How does a helical protein hold on to a patch of loops and strands where acidic side chains crowd around a tyrosine ring? Charged groups that give up water need new partners, while the ring offers a surface to pack against. That is the problem posed by our target, a DUF2190 family protein from Pseudomonadota, and we approach it with a 67-residue minibinder. Every structure and outcome here is a model's prediction, and experiments might tell a different story.

Here is the target: MPQFNAEERQGRTAVFTLKADEKVYEGEIGTIDATGVAVAAKAAAGLKAFGRIEQIDGGSVTMKKGCFKYQNSATDGLTVADIGSDCYIEDSCTVCKTATGKSKAGTVFLIEDSAVWVKF

And here is the starting binder: QTMQQVQQEMQRLQQKHQQDQQAMQQEIQEAQQAGEGEAGVQRVRNRIRNSYEFRYQRILRKLRRLQ

Each trial makes one or more replacements in the best design so far, which we call the incumbent.

The first trial is R47K+R58H, both in the binder's second helix. R47 packs against target Y25, forms a salt bridge with E28, and hydrogen-bonds to S92 and the K23 backbone. Binder R58 pairs with target E26 and hydrogen-bonds to the backbone of target E54. The predicted interaction with the target suffers, and the variant cannot be placed reliably. Neither lysine nor histidine reproduces arginine's broad, charged hydrogen-bonding group, but we cannot apportion the blame.

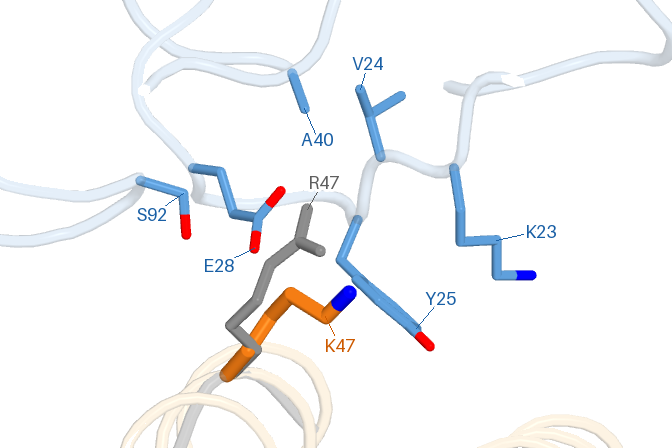
R47K, laid onto the earlier design's pose near target K23, Y25, E28 and S92, with the old side chain gray, the new one orange and target residues blue. Here and below, any dashes link polar atoms that lie close in one sampled model; the discussion ignores those that don't recur across predictions.

Next comes D20W+R47L. Binder D20, in the first helix, only grazes target K23 and Y25, while R47 makes the contacts we just saw. The modelled interface is far worse than the incumbent's, with no dependable binding arrangement. Leucine can offer neither a salt bridge nor side-chain hydrogen bonds, a plausible cause, though the bulky tryptophan may contribute.

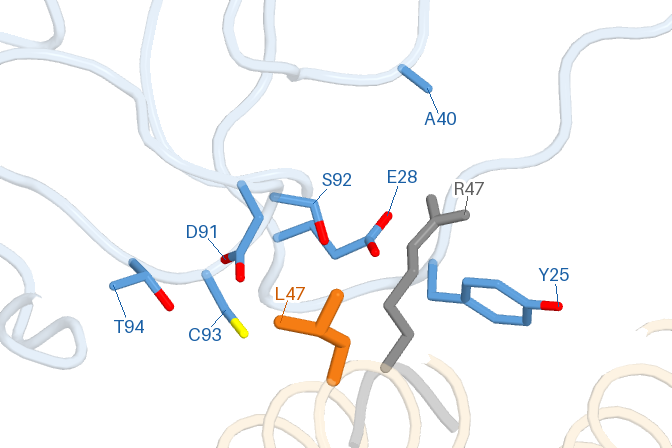
R47L with target Y25, E28, D91 and S92.

Now take R58N alone, changing the arginine that reaches target E26 and E54. Modelling suggests much poorer binding, and how the variant would sit is uncertain. Asparagine is short and neutral, so position 58 probably needs reach, positive charge or both.

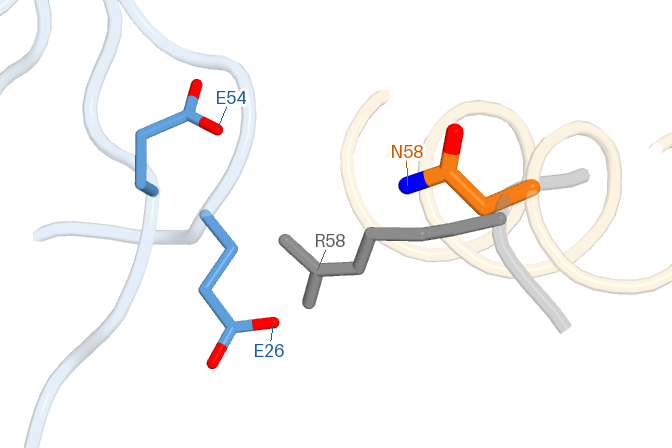
R58N with target E26 and E54.

The following trial is R55Q, in the second helix, where the arginine packs against target E26. Against the target, this variant is predicted to perform far better, and it becomes the incumbent. Q55 keeps the packing and adds a hydrogen bond to E26, which also gains a salt bridge from binder K16 and a hydrogen bond from binder S51. Why remove a positive charge beside an acid? The arginine was not forming a salt bridge, and the smaller amide may let other partners settle around E26.

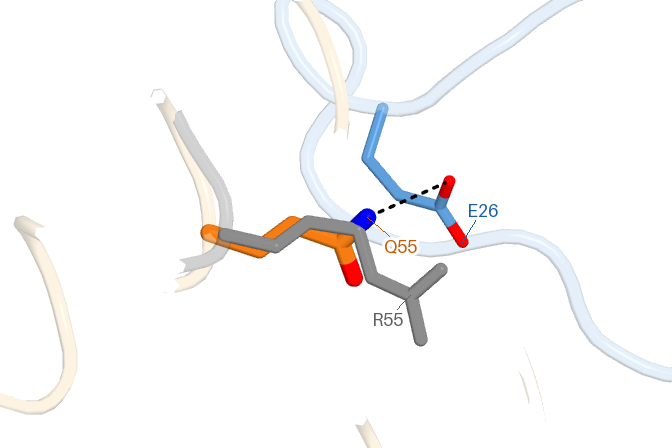
R55Q with target E26.

On that background we try R58K. Binder R58 now makes both a salt bridge and a backbone hydrogen bond with target E54, and lies near the like-charged target R52. The prediction is weakened binding relative to the incumbent. Lysine keeps both interactions with E54 and avoids the close approach to R52, so the contacts do not explain the loss. Charge alone is apparently not enough.

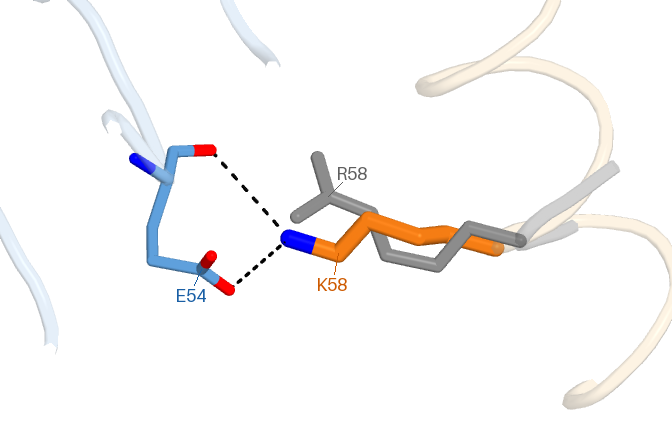
R58K with target E54.

We turn to F54R. This phenylalanine, in the binder's second helix, lies against target E26, G27 and R52. The computed interaction suffers badly, and no convincing arrangement emerges. A flat ring can cover the backbone at a glycine, whereas arginine probably fits less snugly and brings positive charge toward R52.

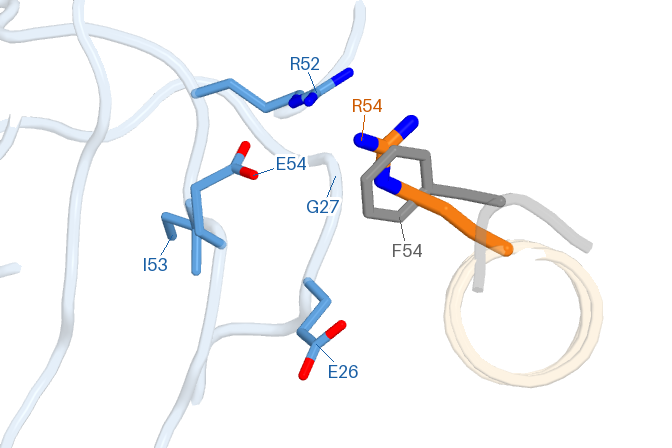
F54R with target E26, G27, R52 and E54.

Next is N50V, on the same helix, where the asparagine only brushes target Q71 and C93. The predicted interface is better than the incumbent's, so we carry V50 forward with Q55. Valine packs against C93, and a small nonpolar group plausibly suits that sulfur-containing side chain better than an amide does. Binder R43 now packs against target D91, binder N46 hydrogen-bonds to Q71, and R58 is no longer close to R52. The hydrogen bonds from S51 and Q55 to the E26 side chain disappear, so those seem dispensable.

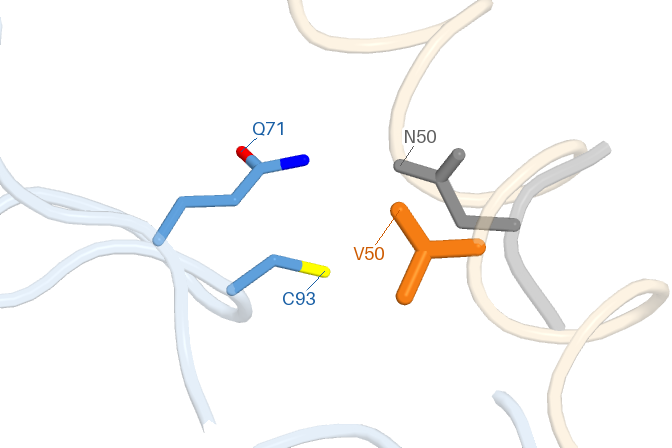
N50V with target Q71 and C93.

Over in the first helix, we try A23D, replacing an alanine that has no persistent contact with the target. Modelling suggests essentially unchanged binding, and the incumbent stays. Binder D23 packs against target K23 and forms a salt bridge with it. Perhaps the attraction merely repays the cost of taking water away from both charges.

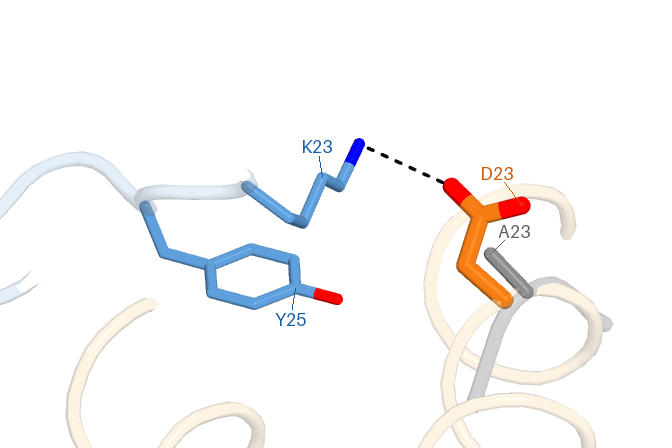
A23D with target K23 and Y25.

With R47Y we return to the arginine that connects target K23, Y25, E28 and S92. This variant is predicted to perform far worse than the incumbent, and its position on the target is unresolved. Tyrosine can pack and hydrogen-bond, but it is neutral and rigid, and probably cannot satisfy E28 and the surrounding polar groups together.

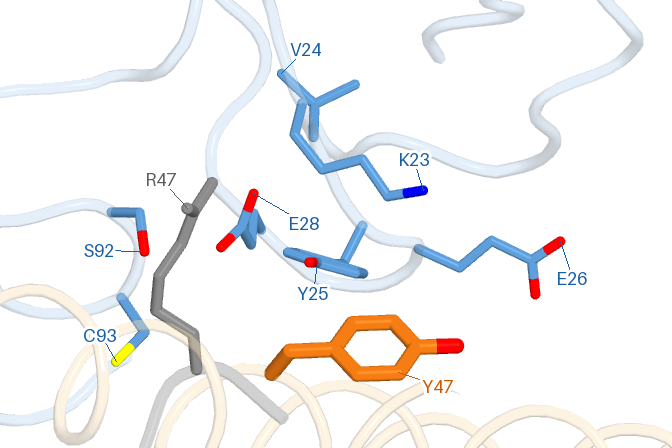
R47Y with target K23, Y25, E28 and S92.

Now consider E27H. Binder E27, in the first helix, hydrogen-bonds to target Y25 and packs against it. The computed verdict is greatly weakened binding. Histidine makes no lasting target contact, and a new salt bridge between binder D20 and target K23 does not compensate. Glutamate's reach and its strength as a hydrogen-bond acceptor likely suit the tyrosine hydroxyl.

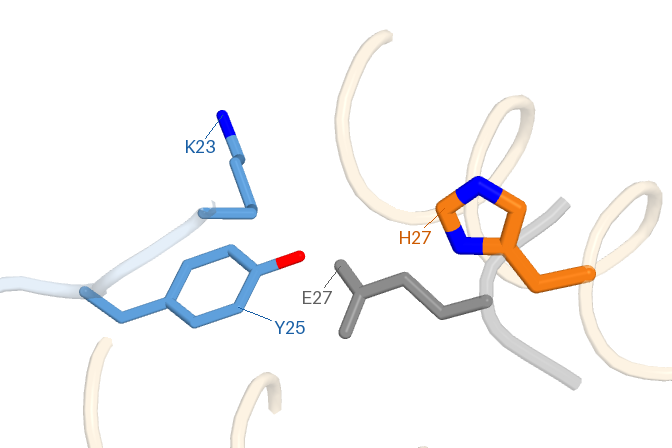
E27H with target K23 and Y25.

Then comes R58Y, replacing the arginine that holds target E54 by both side chain and backbone. The predicted interaction suffers. Tyrosine finds no stable partner on the target, which suggests that a large neutral ring is a poor substitute for arginine's charged tip.

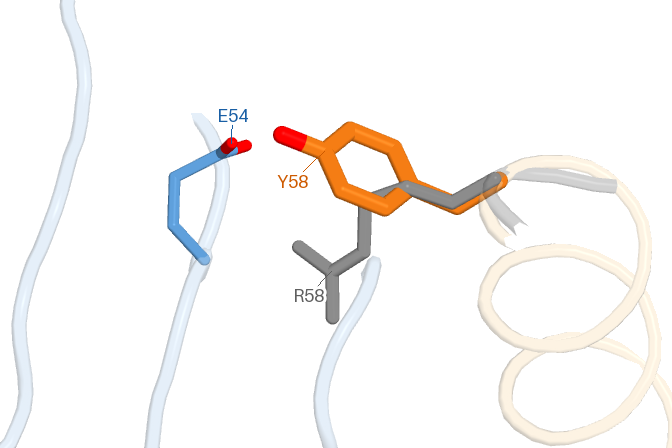
R58Y with target E54.

The next trial combines R47Q+F54K, changing the binder arginine beside target Y25 and E28 and the binder ring over E26, G27 and R52. The modelled interface is far worse than the incumbent's, with no trustworthy placement. Glutamine lacks the charge to pair with E28, and lysine brings a positive charge near R52. Either could be responsible.

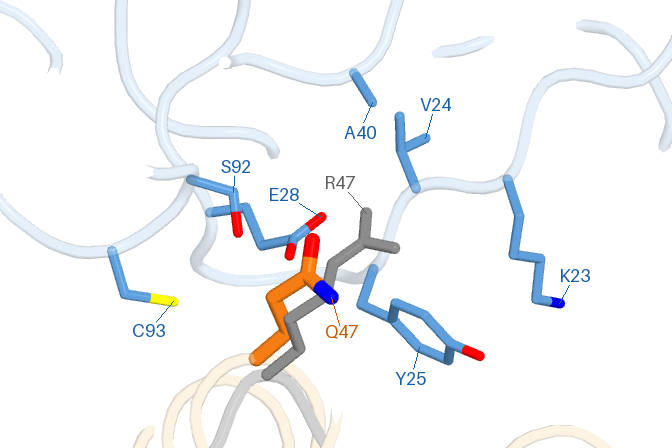
R47Q, laid onto the earlier design's pose near target K23, Y25, E28 and S92.

Now we have A23D+I48V. Binder A23 has no regular target partner, while I48, in the second helix, packs against target Y25. Modelling suggests better binding, and both replacements join the incumbent. D23 again pairs with target K23, and V48 still packs against Y25, although binder D20 now sits near the like-charged target E26. Since A23D alone made no clear difference, the gain may come from the slightly smaller valine or from the combination. We have no trial of I48V alone to decide.

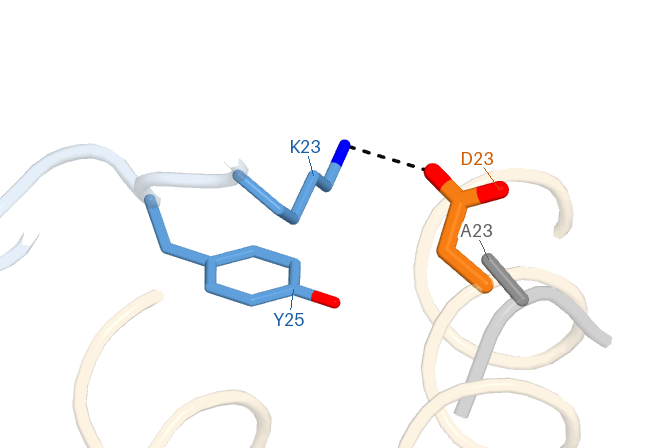
A23D with target K23 and Y25.

On this new background we revisit R58Y, with the arginine still bonded to target E54. The variant is predicted to perform worse than the incumbent. Once more tyrosine fails to engage the target consistently, so the preference for arginine appears to survive the changes elsewhere.

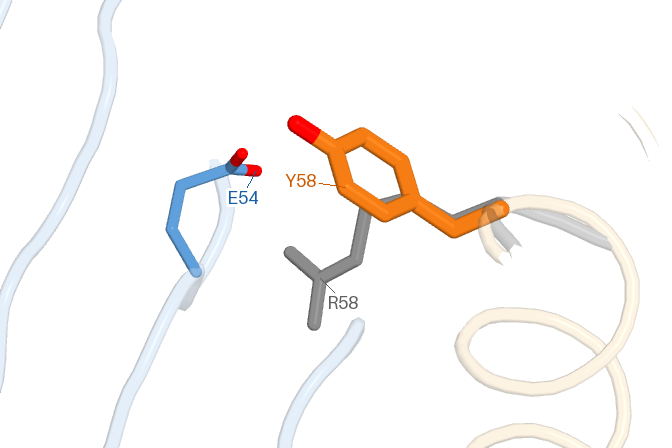
R58Y in the updated design, with target E54.

Next is V50S+R58H, replacing the binder valine against target C93 and the arginine at target E54. Binding is predicted to weaken sharply. Neither new side chain keeps a lasting contact. Binder N46 loses its hydrogen bond to Q71, S51 loses its bond to the E26 backbone, and K16 comes near the like-charged target K23. S51 and Q55 regain bonds to the E26 side chain without rescuing the design. Lost packing and lost charge pairing may both matter.

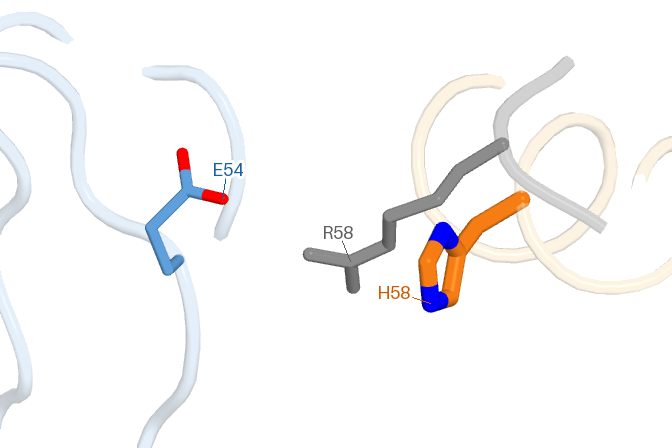
R58H with target E54.

We also try S51Y. This serine, in the binder's second helix, packs against target Y25 and hydrogen-bonds to the E26 backbone. The computed interaction suffers severely. Tyrosine still touches Y25 but loses the hydrogen bond. Binder D23 and M24 now meet Y25 and R47 meets C93, while V48 leaves Y25 and Q55 leaves E26. The likely reading is that a large ring disturbs a close fit.

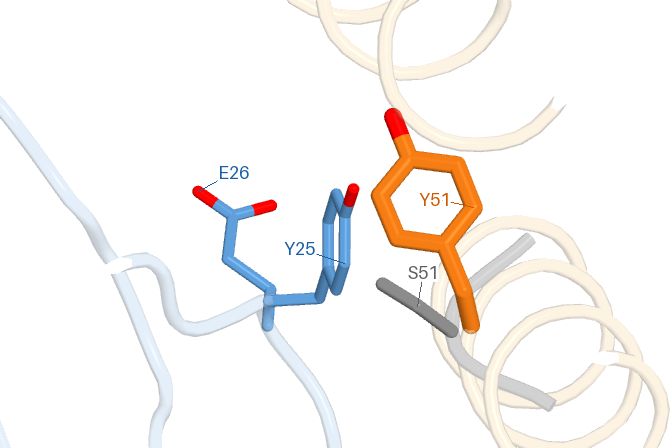
S51Y with target Y25 and E26.

The best design overall is therefore A23D+I48V+N50V+R55Q. It is predicted to bind far better than the starting design, and its interface is modelled with confidence.

Here is its sequence: QTMQQVQQEMQRLQQKHQQDQQDMQQEIQEAQQAGEGEAGVQRVRNRVRVSYEFQYQRILRKLRRLQ

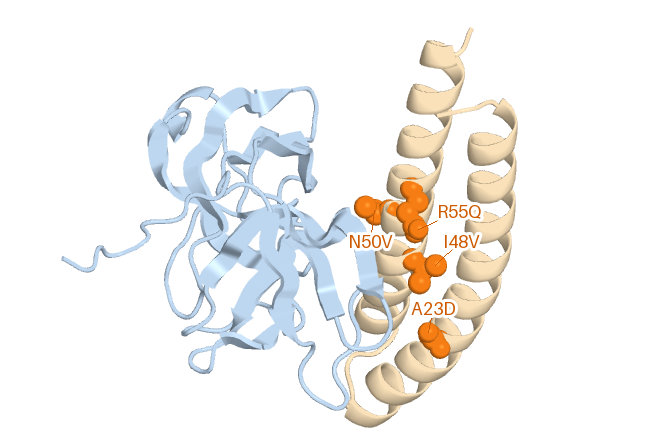
The whole final complex, with the target pale blue, the binder pale orange and side chains that differ from the start as orange spheres.

So what does this target want? The predictions favor a binder that surrounds target Y25, with glutamate at position 27 to hydrogen-bond to it and a small serine at 51 that also reaches the E26 backbone. They favor arginine at 47, linking target E28, S92, Y25 and the K23 backbone, and arginine at 58, holding target E54. Phenylalanine at 54 covers target G27 and its neighbors, a small nonpolar side chain at 50 meets C93, and glutamine is preferred to arginine at 55, beside E26. Valine at 48 and aspartate at 23 are favored together, though the aspartate shows no benefit alone.

The predictions argue against bulk at binder position 51, positive charge at 54, histidine at 27, and replacing the arginine at 47 or 58, even with lysine. At this site, they favor charged groups whose shape and reach match their partners, supported by compact side chains that let the helices sit close.